# Tuning a nanobody against an Alosa Rieske domain-containing protein

The nanobody covered a patch of strands and loops on a Rieske domain-containing protein from Alosa, a surface mixing tyrosines and basic side chains with a proline-bearing loop. All structures and outcomes here came from computational prediction, not measurement.

Target: MTTEVNGVCGQAHFVGKRKDLVQAKRSVRTVDGRELIIIYHPDTFYALDLHCYHAGSKLELGDIEEIDKKLCIICPKHKYKITLAEGEGLYRAADPRQEKRIYKWYSKGIKQRVHKVTEDGGDVFVTLSDTTCYIESDYYYTEKGRKDRELVDDNKGIDTSEDDEDC

Starting nanobody: EVQLVESGGGLVQAGGSLRLSCVASGIDLDIGQVAWYRQPPGNERDWVATILEDETGYADSVKGRFTVSRDNAKNTLYLQMNSLEPEDTATYYCWDSQAEIWGQGTLVTVSS

This is the structural model for those sequences.
């Protein structure tokens, strides 16, 4: 099935039955050679690049928290806060020009690529986001980026998971 | 693993200088806000200095005496402390807003 959504010109790929994905809450899928995490929380599907934009760690085991009224996944290794809807990196800071430390949430912009999720009957599909504009998580799907995230995994370089080597 | 490791503390005479370092691993210090805090004996941690983007800020008590800087190539935050006074005696901590973590601290003792 091929659909055009949000200016993205690509095929919608089946990623699972709604019932199964809802029960799992989060699932890893490879779509057109790209590893994604599919998240159902609390009543909405999200699809994001699996590998965190910072150093390529998998987001699969990350906590989901509401931060600054936005749902975020927290990178389990590096605690980077990534919004589910937009892929923004959030951080807390206080104005350096003022001695009183009043902390607020800031965005460093879109850092993690998100993908379009659609439903048809009991089936769930993902259409990959257009990569003509660079987003930092894209690095971990290049040849060099895949090698970098393999080296970080366990210092052994023998990771056989659903990493980008299959792309 | 995410870690911040402070070093450079020690015993110094009033009027002297020290340079503290905070080396990060597992995170990138040039993103978000990084800061130095200090905890005097028996007291709460107090903010000392910060970098957010390219902008620095200092607590009034250290302005003109302390300088915070960052070396992105070494992923290291520095605190240059000049004209030290006994009131500067504290354990100095590095803090990172991305991971919301602290280092283990480095002790600075300024003798009168």
């Amino acid at each position: 099935m091929t659909t055009e959504v949000n200016g993205v010109c690509g095929q919608a790929h089946f990623v699972g039955k709604r019932k199964d994905l809802v029960q799992a809450k989060r699932s890893v899928r490879t779509v057109d050679g790209r590893e994604l995490i599919i998240i159902y929380h609390p009543d909405t599907f999200y699809a994001l690049d699996l590998h965190c934009y910072h150093a390529g760690s998998k987001l699969e085991l990350g906590d989901i928290e509401e931060i600054d009224k936005k749902l975020c996944i927290i990178c389990p290794k590096h605690k980077y806060k990534i919004t589910l809807a937009e892929g923004e990196g959030l951080y807390r800071a206080a104005d350096p020009r003022q001695e009183k430390r009043i902390y607020k949430w800031y965005s460093k912009g879109i850092k993690q690529r998100v993908h379009k999720v659609t439903e048809d009957g009991g089936d769930v599909f993902v259409t990959l986001s257009d990569t003509t504009c660079y987003i930092e998580s894209d690095y971990y799907y290049t040849e060099k980026g895949r090698k970098d995230r393999e080296l970080v995994d366990d210092n052994k370089g023998i990771d056989t998971s659903e990493d980008d080597e299959d792309c | 693993e995410v870690q911040l490791v402070e070093s450079g503390g020690g015993l110094v005479q009033a009027g002297g200088s020290l340079r503290l370092s905070c080396v990060a691993s597992g995170i990138d210090l040039d993103i978000g806000q990084v800061a130095w805090y200090r905890q005097p004996p028996g007291n709460e941690r107090d903010w000392v200095a910060t970098i957010l983007e390219d902008e620095t800020g200092y607590a009034d008590s250290v302005k003109g005496r302390f300088t915070v800087s960052r070396d992105n190539a070494k992923n290291t935050l520095y605190l240059q402390m000049n004209s030290l006074e006994p009131e500067d005696t504290a354990t100095y901590y590095c803090w990172d807003s991305q991971a919301e973590i602290w280092g283990q601290g480095t002790l600075v003792t300024v003798s009168s």

Numbering is sequential along each chain, not an antibody scheme. Each variant was built on and compared with the template, the best design so far.

## 1. Ala99→Thr

Ala99 in CDR3 only grazed target His78 and Lys79. Introducing threonine was predicted to raise binding, and this variant became the template. Thr99 rested against target Tyr80, suggesting that its branched side chain reached a ring alanine could not.

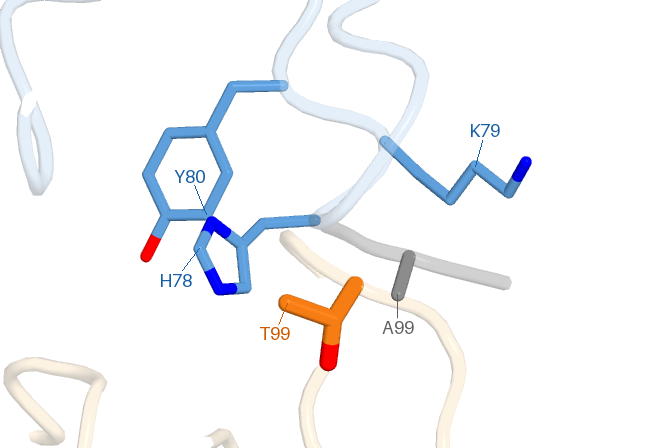
Ala99→Thr, with the old side chain gray, the new one orange, and target His78, Lys79 and Tyr80 blue. The close-ups each come from a single predicted structure, whose polar contacts are dashed; the text goes by what most predictions agree on, which may be fewer bonds.

## 2. Gly32→Ala and Gly57→Asp

Gly32 in CDR1 brushed target Tyr91, and Gly57 in CDR2 brushed target Pro96. Judging by the prediction, the pair probably impaired binding severely, and it was dropped. No reliable pose emerged. Either glycine might have permitted a tight fit or unusual backbone angles.

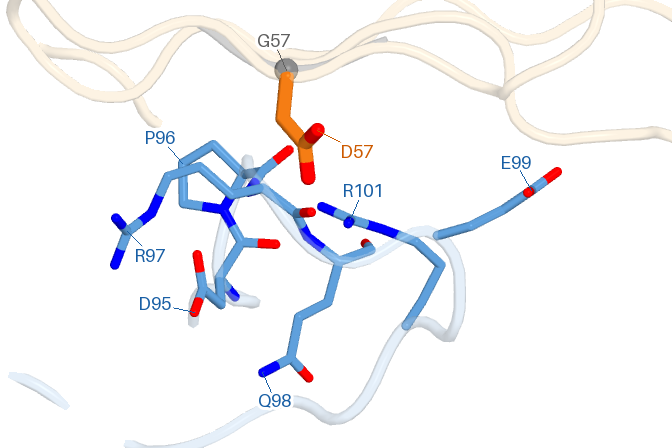
Gly57→Asp overlaid on the earlier pose, near target Asp95, Pro96 and Arg97.

## 3. Gly32→Arg

Gly32, at the edge of target Tyr91, was next changed alone. The arginine variant was expected to bind far more weakly than the template and was discarded. It could not be placed with confidence, perhaps because a long, charged side chain had no room.

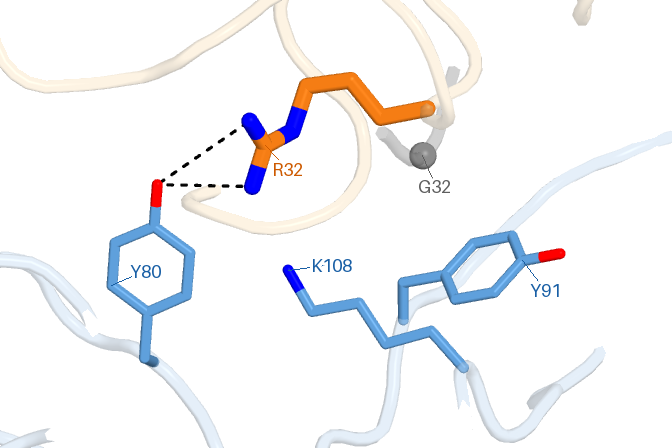
Gly32→Arg with target Tyr80, Tyr91 and Lys108.

## 4. Glu100→Trp

Glu100 in CDR3 formed a salt bridge with target Arg92. With tryptophan there, predicted binding was poorer, so glutamate stayed. Trp100 lay against that arginine, but the salt bridge was gone, as was the hydrogen bond from binder Gln98 to target Lys108. New packing by binder Gln33 and Ser97 apparently did not compensate.

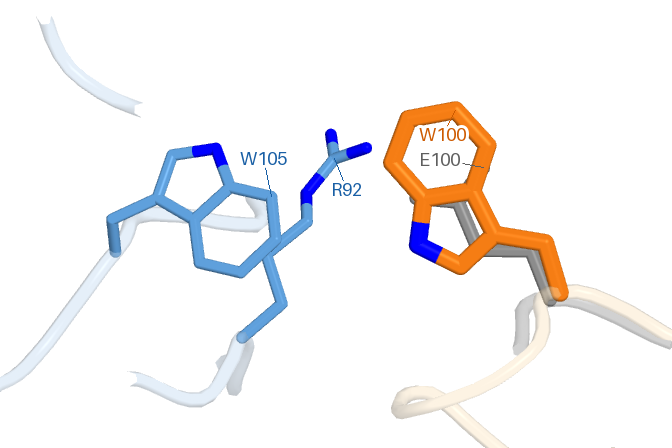
Glu100→Trp with target Arg92 and Trp105, the old binder overlaid on the new pose.

## 5. Glu55→Gln

Glu55 in CDR2 leaned on target Pro96, close to the like charge of target Asp95. The computed verdict was an equivalent binder, and the template stood. Gln55 kept the proline contact, suggesting that charge mattered little here.

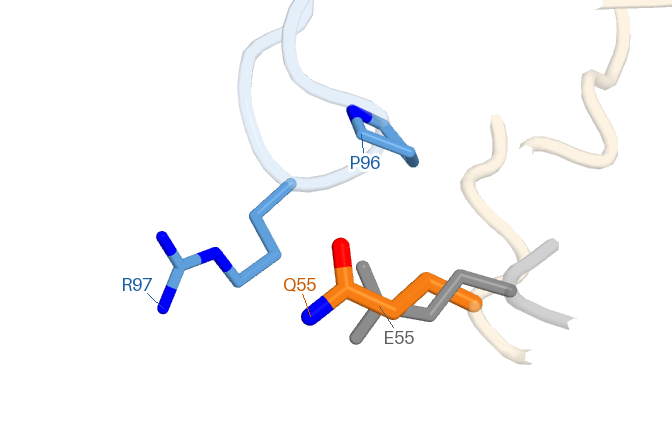
Glu55→Gln with target Pro96 and Arg97.

## 6. Ile27→Glu and Leu52→Gly

Ile27 in CDR1 lightly touched target His54 and Tyr80, while Leu52 in CDR2 covered target Ala93 and Pro96. Introducing both substitutions was predicted to lower binding sharply, and neither was kept. There was no dependable pose. Losing leucine's nonpolar packing or putting a charge at position 27 could each have been responsible.

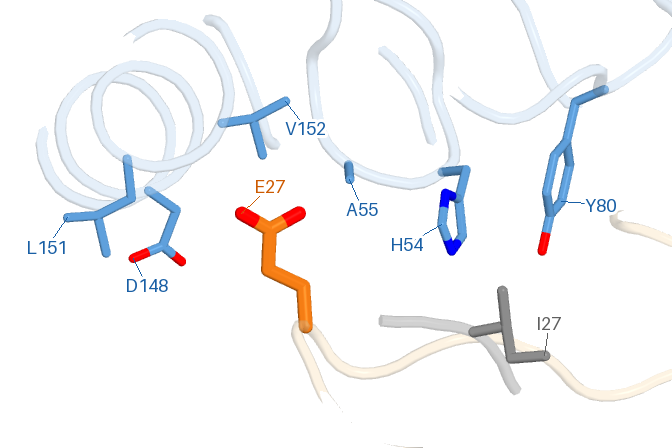
Ile27→Glu overlaid on the earlier pose, near target His54, Ala55 and Tyr80.

## 7. Gly57→Ser

Gly57 made only marginal contact with target Pro96. In the model, serine probably impaired binding greatly, so glycine remained. The complex was too uncertain to interpret, but such a cost for a small residue hinted at a space or backbone constraint.

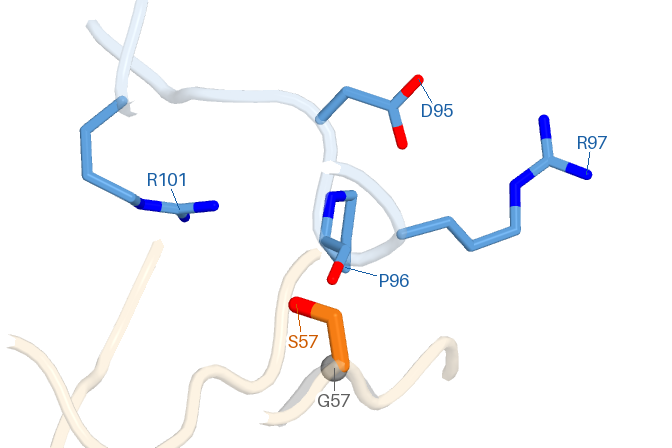
Gly57→Ser overlaid on the earlier pose, near target Asp95, Pro96, Arg97 and Arg101.

## 8. Gly26→Ile and Ile31→Phe

In the template's CDR1, the Gly26 backbone hydrogen-bonded to target His54, and Ile31 lay against target Lys108. This variant was expected to bind more strongly, and both substitutions were carried forward. Ile26 kept the hydrogen bond and added packing with target His78, while Phe31 reached target Tyr91 as well as Lys108. Both brought nonpolar surface to target rings, so neither could be credited alone.

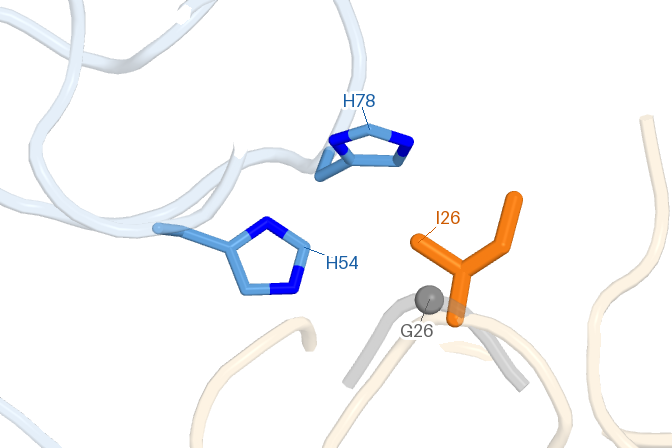
Gly26→Ile with target His54 and His78.

## 9. Thr99→Ile

Thr99 now sat against target His78 and Tyr80. If it became isoleucine, modelled binding was poorer, so threonine was retained. Ile99 contacted target Lys79 and Tyr80. Binder Leu52 gained target Tyr91, but binder Phe31 lost it, binder Thr50 left target Pro96, and binder Glu100 lost its salt bridge to target Lys81. The extra bulk may have shifted the whole interface.

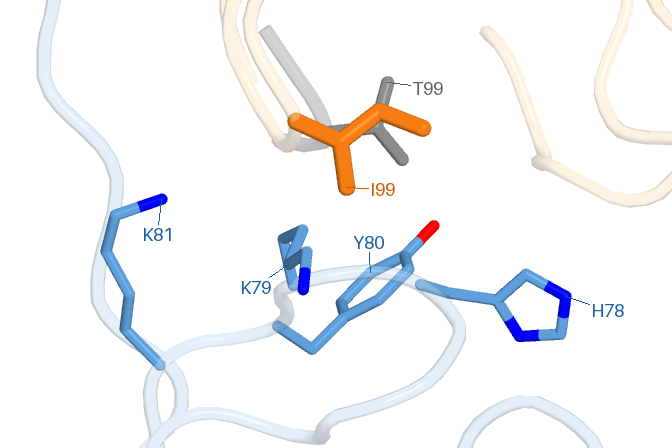
Thr99→Ile with target His78, Lys79, Tyr80 and Lys81.

## 10. Gly32→Leu

Gly32 still skimmed target Tyr91. The computed verdict on leucine was a greatly impaired binder, and it was set aside. Leu32 scarcely reached target Tyr80 and Lys108, while binder Phe31, Asp60 and Thr99 lost packing with target Tyr91, Glu99 and Tyr80, respectively. Binder Gln33 gained packing with target Ala94, but a side chain at 32 seemed mainly to disrupt the fit, even without a charge.

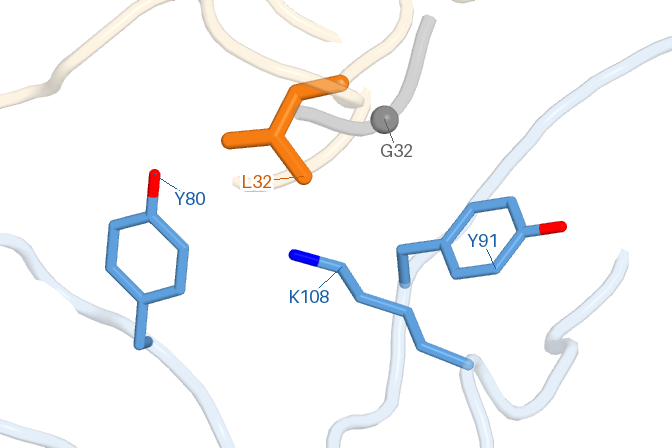
Gly32→Leu with target Tyr80, Tyr91 and Lys108, the old binder overlaid on the new pose.

## 11. Ser97→Asn

Ser97 in CDR3 hydrogen-bonded to the backbone of target Arg92. Introducing asparagine was predicted to lower binding drastically, leaving the template unchanged. No trustworthy pose resulted. Asparagine can also form hydrogen bonds, so its larger size was a plausible cause.

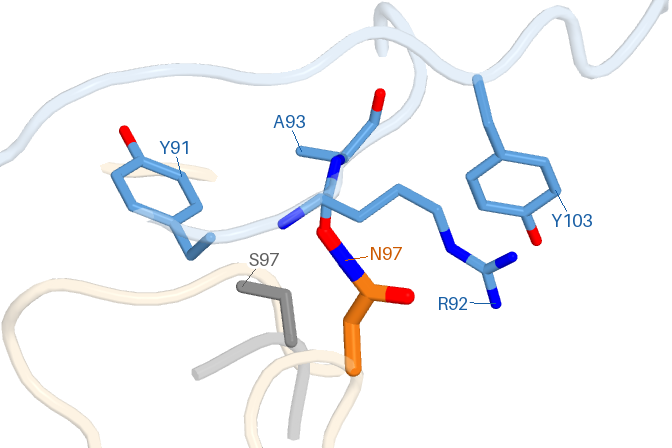
Ser97→Asn with target Tyr91, Arg92, Ala93 and Tyr103.

## 12. Gly57→Ala

Gly57, just touching target Pro96, received a single methyl group. By the prediction, this probably impaired binding severely, and it was not adopted. The binder's placement was unresolved. Since alanine and serine fared alike, the position appeared to need glycine's size or flexibility, regardless of polarity.

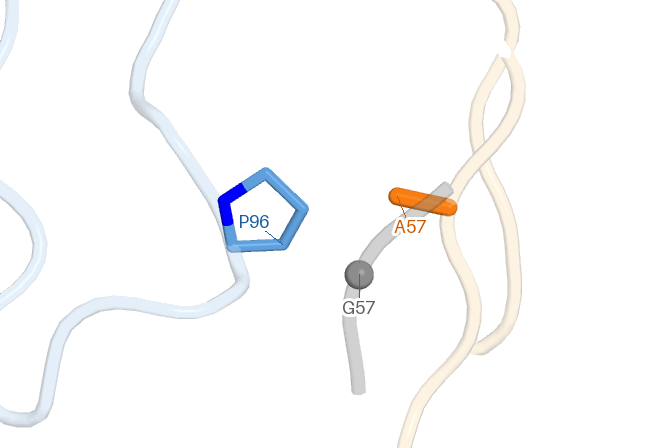
Gly57→Ala with target Pro96.

## 13. Ile27→Val and Gln33→Ile

In CDR1, Ile27 grazed target His54 and Tyr80, while Gln33 rested on target Ala93 and hydrogen-bonded to the backbone of target Ala94. The variant was expected to bind far more weakly than the template and was dropped. It gave no credible pose. Isoleucine cannot make glutamine's side-chain hydrogen bonds, although the valine might also have contributed.

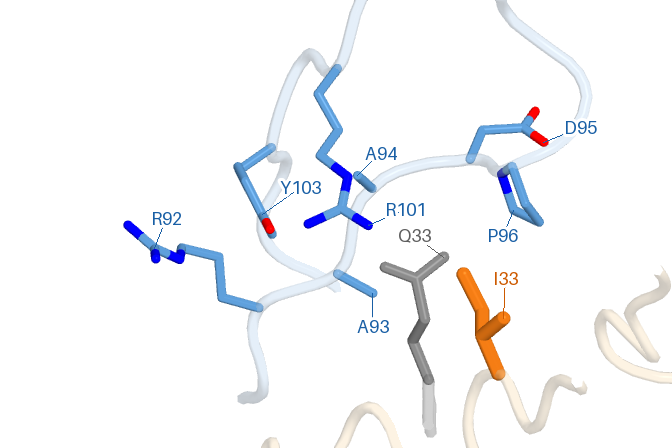
Gln33→Ile with target Arg92, Ala93, Ala94 and Tyr103.

## 14. Ile26→Gly

Ile26 contacted target His78 and bonded to target His54 through its backbone. When glycine was restored, predicted binding was poorer, so isoleucine stayed. Gly26 held no steady target contact, though binder Gln33 gained packing with target Ala94. Because binder Phe31 remained, this isolated a contribution from Ile26, whose packing plausibly steadied the loop.

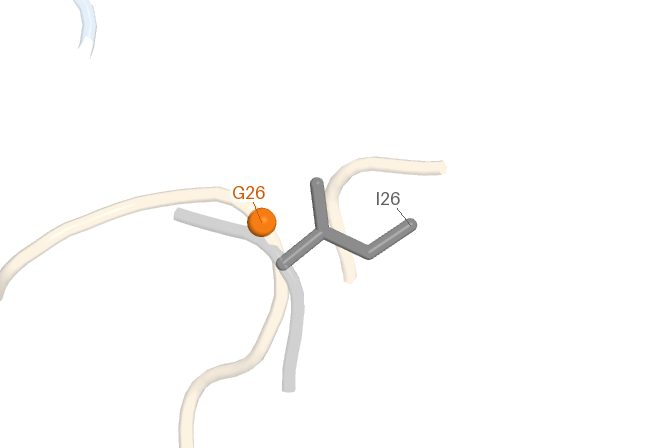
Ile26→Gly, the old binder overlaid on the new pose, with no target residue near enough to draw.

## 15. Ser97→Gly

Ser97 still bonded to the main chain of target Arg92. The computed verdict on glycine was a greatly improved binder, which became the template. Gly97 made a backbone-to-backbone hydrogen bond with that arginine. Binder Trp95 and Gln98 gained packing with target Arg92 and Tyr91, respectively, and the binder's Asp28 backbone bonded to target Tyr80, although Gln98 lost its backbone bond to target Lys81. Removing the side chain likely let CDR3 settle closer, consistent with the asparagine result.

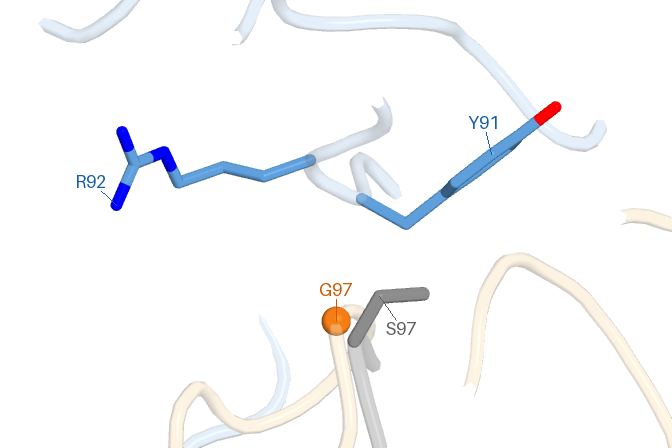
Ser97→Gly with target Tyr91 and Arg92.

## 16. Asp28→Phe

Asp28 in CDR1 hydrogen-bonded through its backbone to target Tyr80. Introducing phenylalanine was predicted to lower binding steeply, and it was rejected. The Phe28 backbone bonded to target His54 instead. Binder Val2 and Gln98 gained contacts, but binder Phe31, Thr99 and Ile101 lost theirs with target Tyr91, Lys81 and Lys79, respectively. The bulky ring may have rearranged CDR1 and disturbed CDR3.

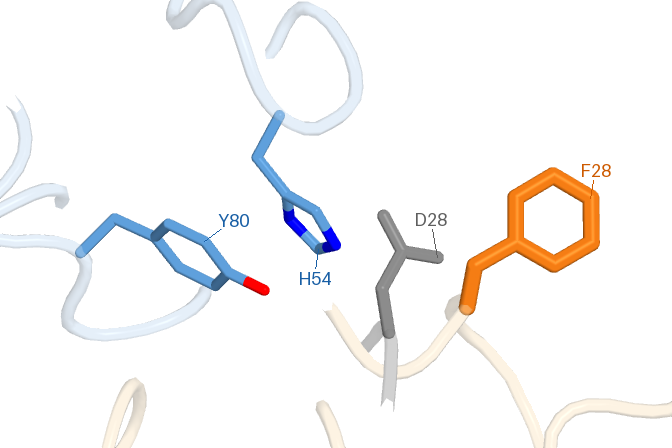
Asp28→Phe with target His54 and Tyr80.

## The final design and what the target wants

The best design was variant 15, carrying Gly26→Ile, Ile31→Phe, Ser97→Gly and Ala99→Thr. It had a confidently modelled interface and was predicted to bind far better than the start.

Final nanobody: EVQLVESGGGLVQAGGSLRLSCVASIIDLDFGQVAWYRQPPGNERDWVATILEDETGYADSVKGRFTVSRDNAKNTLYLQMNSLEPEDTATYYCWDGQTEIWGQGTLVTVSS

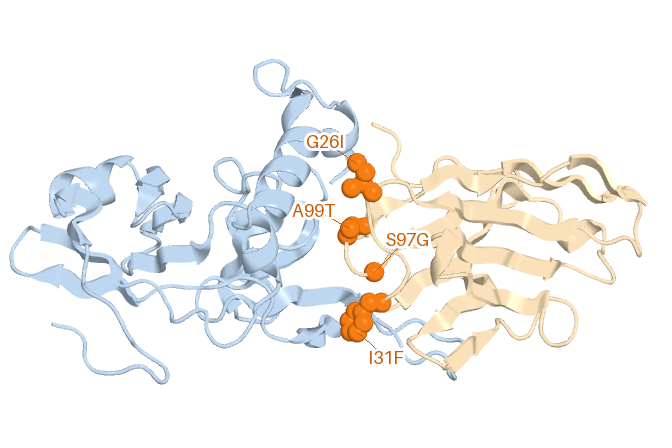
The final complex, with the target pale blue, the binder pale orange and side chains that differ from the start as orange spheres.

The predictions favored a CDR3 lying close against the target's strands: glycine at 97 for backbone pairing with target Arg92, modestly sized threonine at 99 against target Tyr80, and glutamate at 100 for salt bridges to target Lys81 and Arg92. In CDR1 they favored nonpolar Ile26 against target His78. Binder Phe31 fitted against target Tyr91 and Lys108, though its own benefit was never isolated.

Binder Gln33, Thr50 and Leu52 covered the target's Ala93 to Pro96 stretch, with either glutamate or glutamine acceptable at binder position 55. Binder Tyr37 and Trp95 engaged target Tyr103, and binder Trp47 met target Glu99 and Arg101, but these three were never varied.

The predictions argued against side chains at binder positions 32 and 57, extra bulk at 97, isoleucine at 99, and aromatic replacements for Asp28 or Glu100. Binder Ile27, Gln33 and Leu52 also looked worth keeping, although that evidence came only from paired substitutions.